The surface our binder covers lies near the start of the target's chain: a short β-strand and the loops on either side, offering exposed backbone, greasy side chains and a few charges. The target is serine acetyltransferase from Klebsiella, an enzyme of cysteine biosynthesis, and our sequence may be just one domain of it.

Here is the target: MEMPYKTRINKGLVLWHPHCIVINAGCNIGENFVIRQCCTLGANKRGMPVNFIVGNNVTMGINSAIISDDIVVGNNVVIGAGVILMQSVEGSCYVINQKSILIKPLVIKAAEEESQK

And here is the starting design, a 66-residue minibinder: DLNDKYSVLFILLEKDGSMRLSMVPPSEAEAKRKELEAIAAKEGVTLIVELLDKNKSYSIEEFVNQ

Predicted complex (target, then binder):
């Protein structure tokens, strides 16, 4: 039994710093897809996803992922850095993480670093 | 070393122009090449192998459009 590598990629694909990129089988990717380093397109289940469609003019930011067994990403979508997208998105939007980072001082015994804040 | 600087891109180019892609470190490239050569021969499709600099950007047409 064979698991063919079948990802349809249309013209205009750009690999921006091509390392640590994973594109699993069963993806259909539209024109002018831009993918940056450490991005993943994948399914949760072994084998091919039921439906995995990426529209035209989609950009994936650094270390972002599209992880689903059934997803449609619309045309002209920008997926922000570090975003793990697991649901369909209508076209002409950008997707970013909702939460900001929390920045806290290191706790150093004897309080030698208190003046740096 | 070569794994720090480079990736190896394998493309199985379908007759209709669609592609199947696999990207591995150079240290894994020979094993992957053997695997994909067998698939390409069985299916009658073209295997393209490219060594890519991790610090550059590439358009896929650089490899398949000639």
């Amino acid at each position: 039994m064979e698991m063919p590598y079948k990802t349809r990629i249309n013209k205009g694909l750009v690999l921006w710093h091509p390392h640590c990129i994973v594109i699993n089988a069963g993806c259909n990717i539209g024109e002018n897809f831009v993918i940056r380093q450490c991005c993943t397109l994948g399914a949760n289940k072994r084998g091919m996803p039921v439906n995995f469609i990426v529209g035209n003019n989609v950009t994936m930011g650094i270390n972002s992922a599209i992880i689903s067994d059934d997803i449609v990403v619309g045309n002209n979508v920008v997926i922000g850095a570090g975003v793990i997208l697991m649901q369909s998105v209508e076209g002409s939007c950008y997707v970013i993480n909702q939460k900001s980072i929390l920045i806290k001082p290191l706790v150093i015994k004897a309080a030698e670093e208190e003046s740096q804040k | 070393d070569l794994n720090d600087k480079y990736s190896v891109l394998f493309i199985l180019l379908e007759k209709d122009g669609s592609m199947r892609l696999s990207m591995v470190p150079p240290s894994e490239a020979e094993a992957k090449r053997k695997e994909l050569e067998a698939i390409a021969a069985k299916e009658g499709v073209t295997l393209i192998v490219e060594l890519l600099d991790k610090n550059k950007s590439y358009s896929i047409e650089e490899f398949v459009n000639q």

Every structure here is a model, and every gain, loss or tie is a computed estimate rather than a measurement.

At the outset, binder residues 56, 58 and 60 pair their backbone with the target's His17, Leu15 and Leu13. The binder's second strand lies across the target's Tyr5, Ile9, Pro18 and His19. We make all mutations in the binder and compare each design with the parent sequence, the best one so far.

We begin with E35S, K54R and K56D, which together rank lower than the parent. In the parent, binder loop residue Lys54 rests on the target's His19, Lys56 shares a backbone hydrogen bond with its His17, and Glu35, in the first helix, has no steady contact. The variant has no reliable placement on the target. Reversing a charge may disturb the loop, but we cannot separate the three mutations.

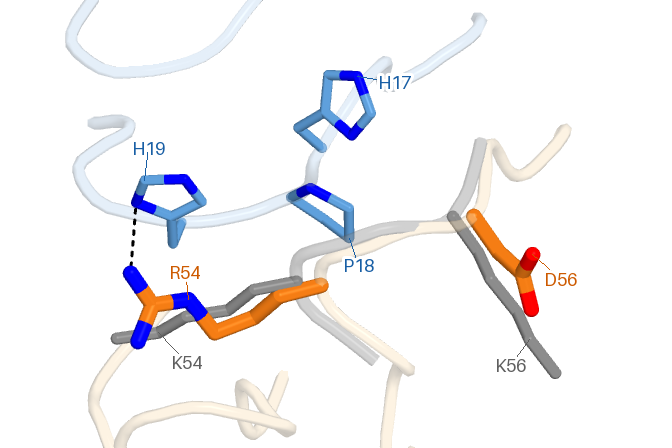
K54R and K56D beside the target's His17, Pro18 and His19, with old side chains in gray, new ones in orange and target residues in blue. Each close-up shows one of several predicted models, with close polar atoms joined by dashes; only those that persist from model to model count as bonds in the text.

A design with R20V, M23Q and K56T is predicted to bind far worse. On the parent's second strand, Arg20 lies against the target's Tyr5, and Met23 covers its Pro18 and His19. Valine shortens the first side chain, glutamine makes the second polar, and threonine adds a branch in the loop. Any of these might explain why the modelled complex becomes uncertain.

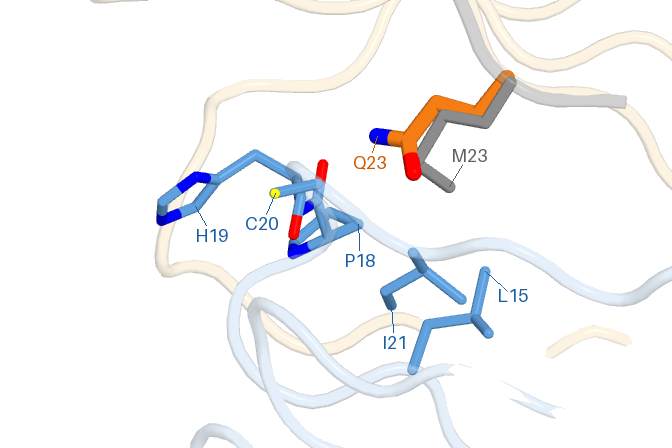
M23Q, laid onto the parent's pose, near the target's Leu15, Pro18, His19 and Ile21.

S57L, on its own, ranks far lower. The binder's small loop serine sits against the target's Trp16, and with leucine there is no convincing docked arrangement. A tryptophan might seem to invite a greasy neighbor, but perhaps leucine crowds this spot or upsets the backbone pairing on either side.

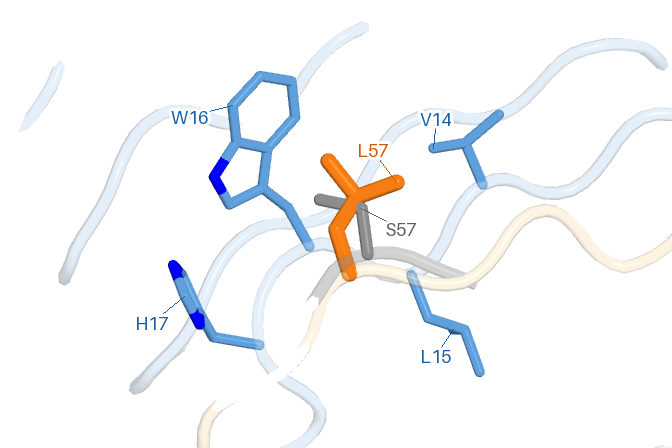
S57L with the target's Val14, Leu15, Trp16 and His17.

Next come S18E and L21F, and we expect a much weaker binder. Both sit on the binder's second strand, where Ser18 only grazes the target's Arg8 and Leu21 leans on its Ile9. Glutamate could in principle pair with the arginine, yet the model finds no dependable fit. The phenylalanine may be too bulky, though it is not tested alone.

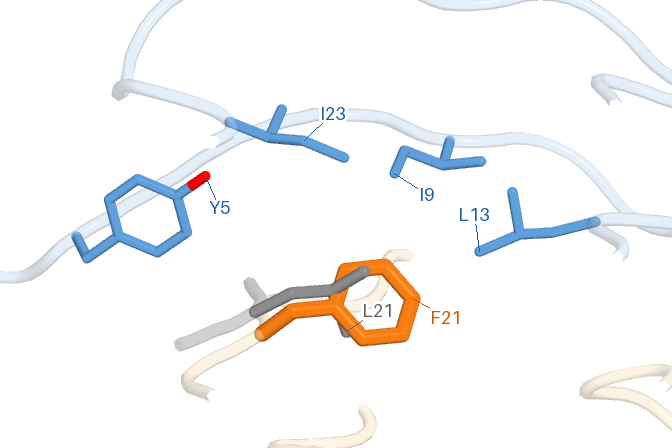
L21F among the target's Tyr5, Ile9, Leu13 and Ile23.

The pair D53E and E61Q is far inferior by the score. The parent's Asp53, on the third strand, just brushes the target's Pro18, while Glu61, in the second helix, hydrogen-bonds to the backbone of the target's Gly12. The variant's position is unresolved. Glutamine would be a weaker acceptor than charged glutamate, but either mutation could be responsible.

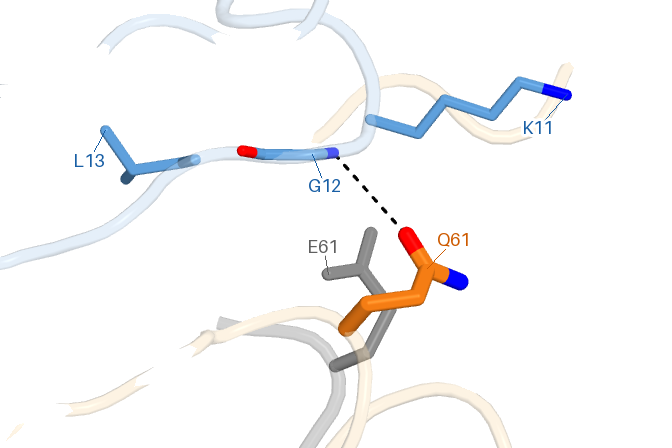
E61Q next to the target's Lys11, Gly12 and Leu13.

With L21V alone, the design ranks worse. The binder's leucine touches the target's Ile9, and with valine the complex is no longer confidently modelled. Valine suits a strand and is still hydrophobic, so the likely trouble is its shorter reach.

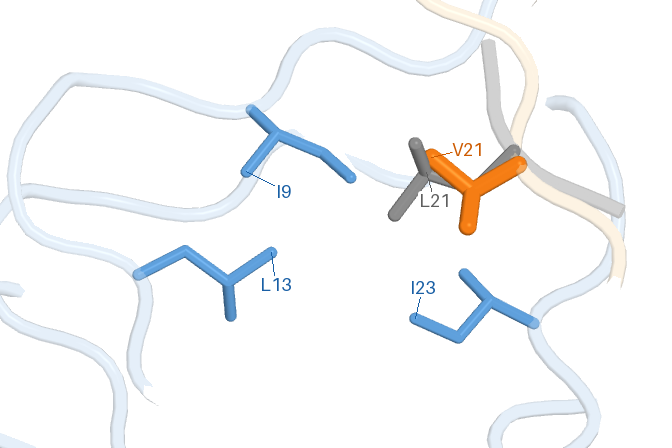
L21V facing the target's Ile9, Leu13 and Ile23.

Now consider I60T, which is predicted to bind better. In the binder's second helix, Ile60 pairs its backbone with the target's Leu13 and packs against that residue. Threonine, similarly branched, keeps both interactions, and its hydroxyl adds a hydrogen bond to the Leu13 backbone. Satisfying that exposed backbone plausibly explains the gain.

Elsewhere, binder Met19 now pairs its backbone with target Ile9, and binder Ile39 and Glu61 settle against target Pro4 and Gly12, respectively, while binder Met23 lets go of target His19. This design becomes the parent sequence.

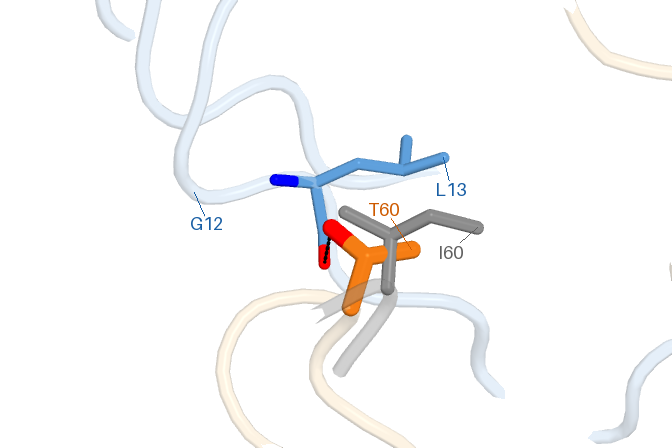
I60T alongside the target's Gly12 and Leu13.

Combining L9I with K54D gives an inferior score. Position 9, on the binder's first strand, skims the target's Leu15 before and after, and aspartate at 54 still touches the target's His19. The differences lie farther away. Binder Leu12 reaches target Met3 and binder Asn55 bonds to target His17, but binder Met23 and Ile39 lose target Ile21 and Pro4. These trades do not single out a cause.

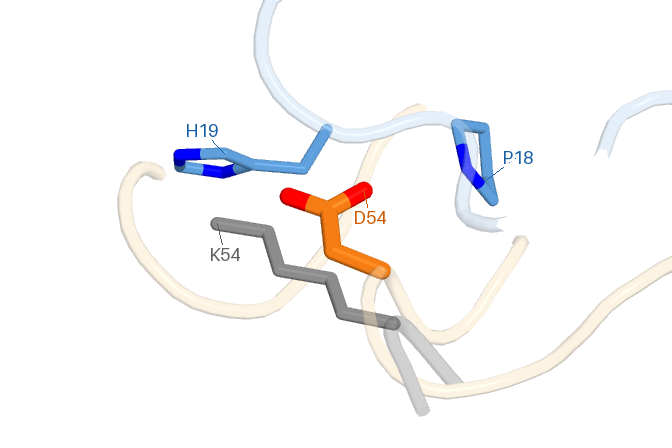
K54D near the target's Pro18 and His19.

The design carrying E35R, K54L and E61L is expected to be a weaker binder. Binder position 35 stays clear of the target, and Leu54 now touches the target's Pro18 as well as His19. Leu61 still rests on the target's Gly12, but its side chain cannot hydrogen-bond. The binder also loses Ser7's bond to the target's Pro18 backbone and Ile39's contact with its Pro4. The extra greasy contact may not repay the lost polar ones.

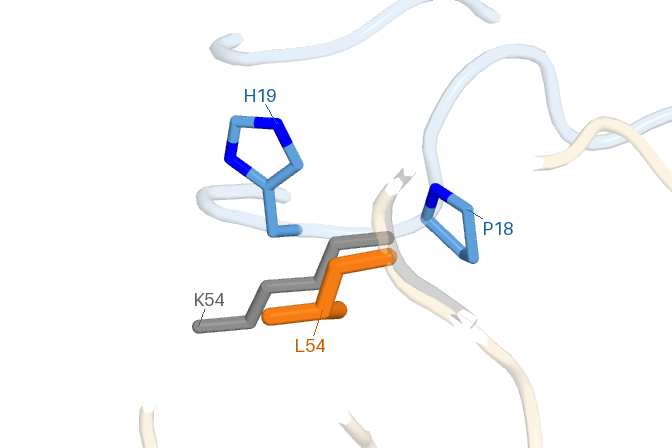
K54L with the target's Pro18 and His19.

K54S by itself ranks lower. Serine in this binder loop touches the target's His19, as lysine does, so the contacts do not explain the drop. We do learn that lysine is preferred over serine here, with no other mutation to confuse the comparison.

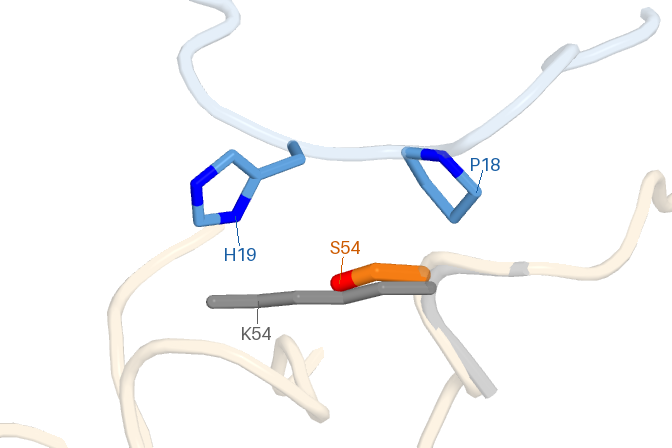
K54S beside the target's Pro18 and His19.

Taken together, L12W, K32W and S57N are predicted to bind worse. On the binder's first strand, Trp12 gives up leucine's contact with the target's Tyr5, while Trp32, in the first helix, newly reaches the target's Met1 and Met3. Asn57 stays against the target's Trp16 and adds a hydrogen bond to its His17 backbone. Binder Ser18 and Lys54 gain bonds to target Arg8 and His17, and binder Ile39 leaves target Pro4. New contacts, then, do not guarantee a better rank.

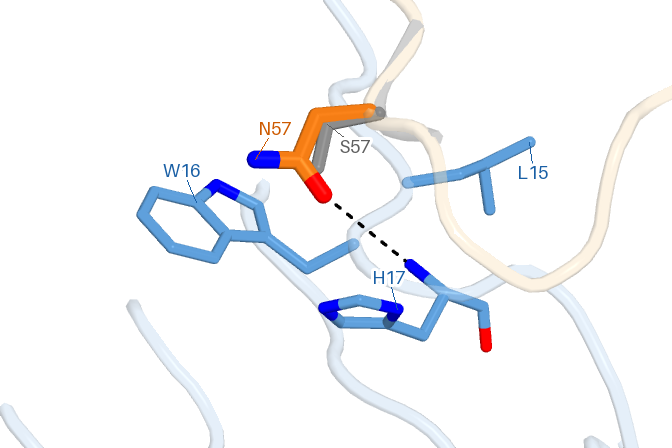
S57N with the target's Leu15, Trp16 and His17.

For K56Q, the score is essentially unchanged. This binder loop residue holds the target's His17 through a backbone hydrogen bond, which glutamine makes just as lysine does. The positive charge seems dispensable, and we keep the existing parent.

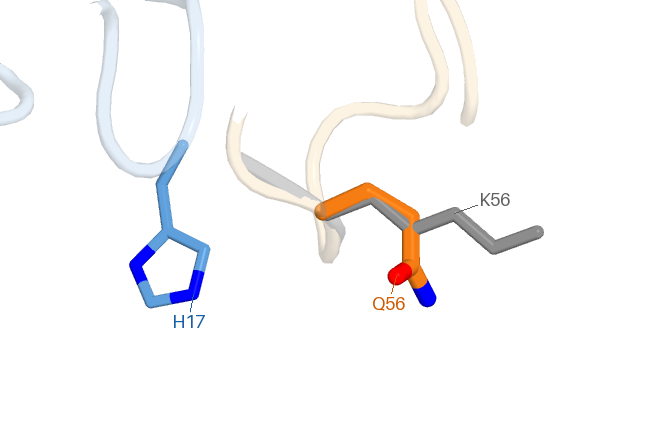
K56Q next to the target's His17.

Y58M yields a design that ranks far worse. The binder's Tyr58 pairs its backbone with the target's Leu15 and packs against its Pro18. Methionine could offer the same backbone, yet no trustworthy complex emerges. That points to the side chain: a flat aromatic ring is a classic partner for proline, and a flexible methionine may be a poor substitute.

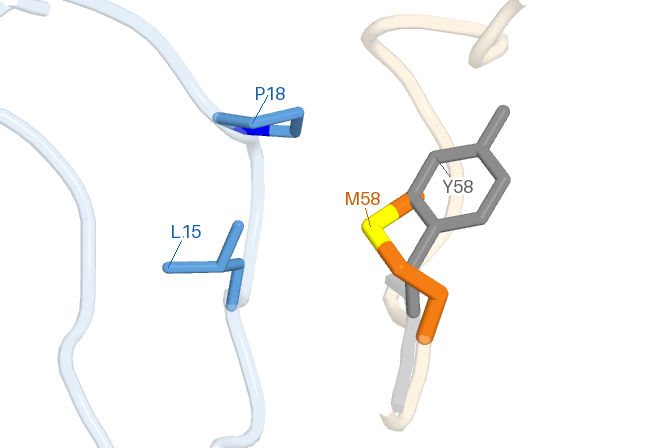
Y58M near the target's Leu15 and Pro18.

With E14K and L52I, predicted binding is much worse. Glu14, on the binder's first strand, forms a salt bridge with the target's Arg8, and Leu52, on the third, presses on its Pro18. The variant cannot be placed with confidence. Lysine facing arginine suggests repulsion, although isoleucine's different branching could also spoil the fit at the proline.

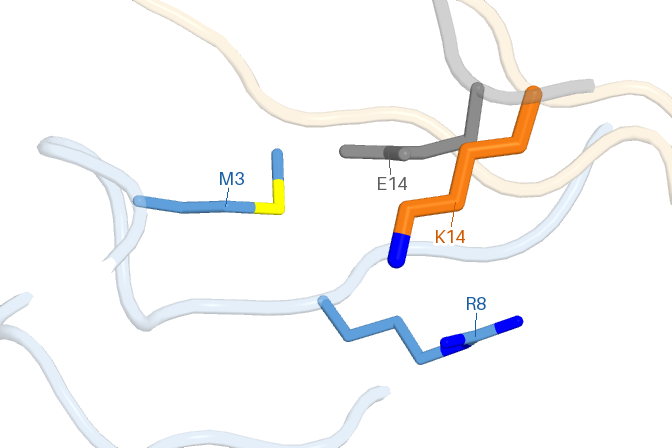
E14K with the target's Met3 and Arg8.

We turn to L21I, M23L and K56Q, a combination that is superior by the score. On the binder's second strand, Ile21 keeps leucine's contacts with the target's Ile9 and Leu13, and Leu23 keeps methionine's with the target's Pro18 and Ile21. Gln56 retains the backbone bond to the target's His17. Binder Leu9 now packs on target Leu15, while binder Met19 and Ile39 lose their packing on target Ile9 and Pro4.

Because K56Q alone makes little difference, the strand mutations are the likelier source, perhaps through a snugger hydrophobic fit, but we cannot choose between them. All three go into the new parent sequence.

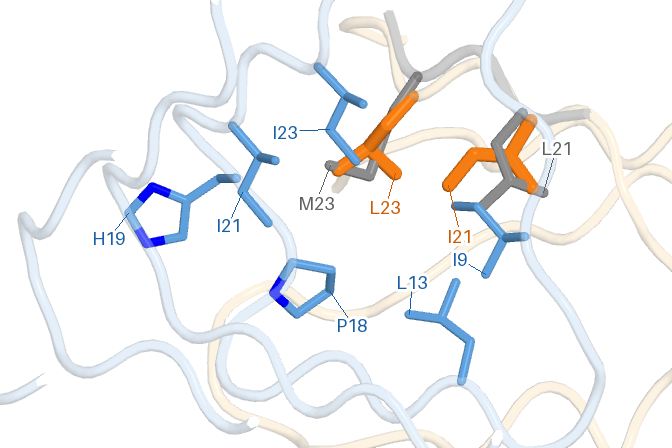
L21I and M23L against the target's Ile9, Leu13, Pro18 and Ile21.

E14Q with D53N ranks about level with this parent. Binder position 14 goes from packing on the target's Arg8 to scarcely meeting it, and position 53 remains at the fringe of the target's Pro18. Meanwhile, binder Arg20 and Ile39 pick up the target's Tyr5, which may compensate. Neutral amides appear tolerable in place of these acids, and the parent stays.

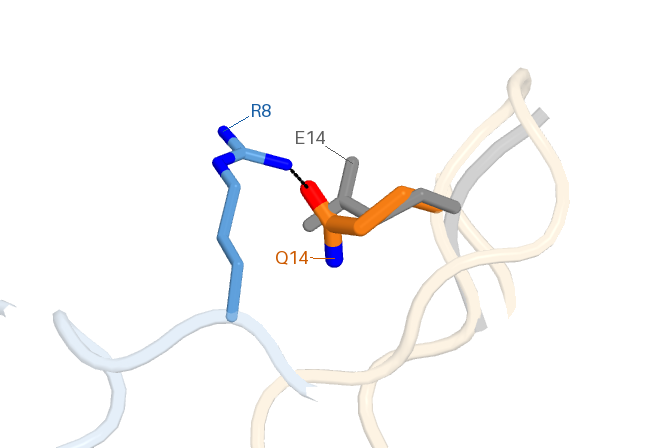
E14Q beside the target's Arg8.

Introducing D53Y, K54L and T60Y, we get a design expected to bind far more weakly. The parent's Asp53 and Lys54 lie by the target's Pro18 and His19, and its Thr60 grips the target's Leu13. The variant has no well-defined binding mode. Tyrosine's hydroxyl sits too far out to stand in for threonine's, which is one possible reason, but the other two mutations may contribute.

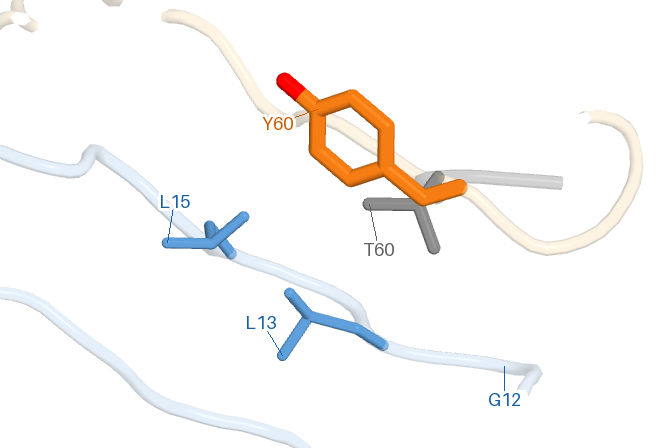
T60Y with the target's Gly12, Leu13 and Leu15.

S18W together with E35A ranks higher. On the binder's second strand, Ser18 touches and hydrogen-bonds to the target's Arg8. Tryptophan gives up that bond but spreads over the target's Arg8, Ile9 and Asn10, and its broad ring is well suited to lying against an arginine. Ala35, like the glutamate before it, makes no lasting contact.

Binder Met19 regains its packing on target Ile9, and binder Ser57 hydrogen-bonds to target Trp16, while binder Gln56 loses its backbone bond to target His17. The tryptophan is the more obvious explanation, though alanine may help by stabilizing the binder's helix. We carry both mutations forward.

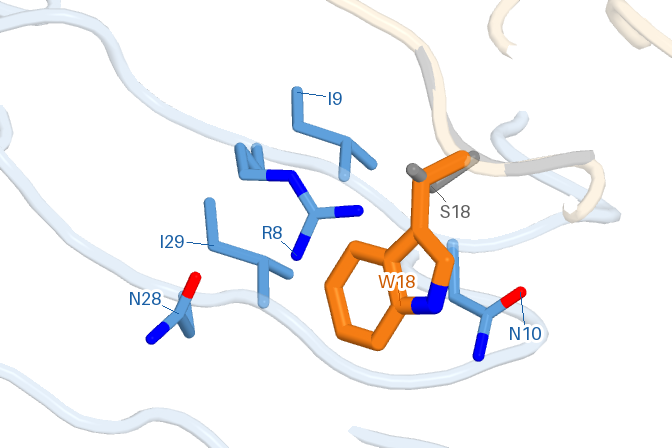
S18W with the target's Arg8, Ile9, Asn10, Asn28 and Ile29.

That design is our best overall, carrying S18W, L21I, M23L, E35A, K56Q and I60T. It ranks far higher than the starting design, and its interface is predicted with confidence.

Its sequence is: DLNDKYSVLFILLEKDGWMRISLVPPSEAEAKRKALEAIAAKEGVTLIVELLDKNQSYSTEEFVNQ

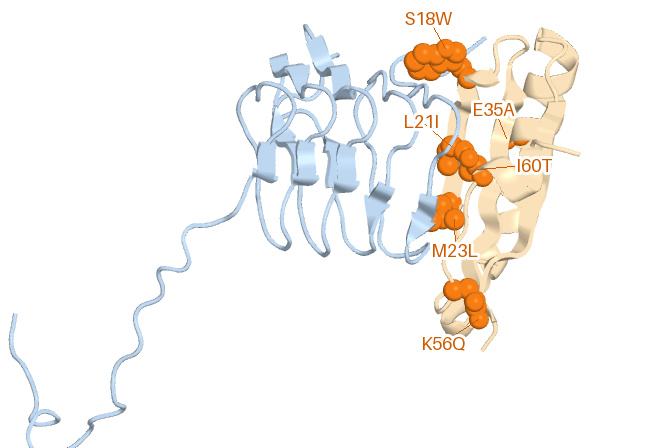
The whole final complex, with the target in pale blue, the binder in pale orange and the side chains that differ from the start as orange spheres.

So what does this target want? The predictions favor a binder that satisfies its exposed backbone. Binder positions 19, 58 and 60 pair with the target's Ile9, Leu15 and Leu13, and the side chains of binder Ser7, Thr60 and Glu61 bond to the target's backbone at Pro18, Leu13 and Gly12. The clearest preferences, each tested alone, are for threonine over isoleucine at 60, tyrosine over methionine at 58, serine over leucine at 57 and lysine over serine at 54.

Around those bonds, the models favor medium-sized hydrophobic side chains: binder Ile21 on the target's Ile9 and Leu13, binder Leu9 on its Leu15, and binder Leu23 and Leu52 joining Tyr58 around its Pro18. The target's Arg8 is met by the binder's Trp18 and by salt bridges from Glu14 and Asp16, although glutamine at 14 appears acceptable. Position 56 takes lysine or glutamine.

The predictions also argue against shrinking position 21 to valine. Less certainly, because these mutations come with others, they discourage an aromatic ring at 21 or 60, a polar residue at 23, a positive charge at 14 and replacing the glutamate at 61.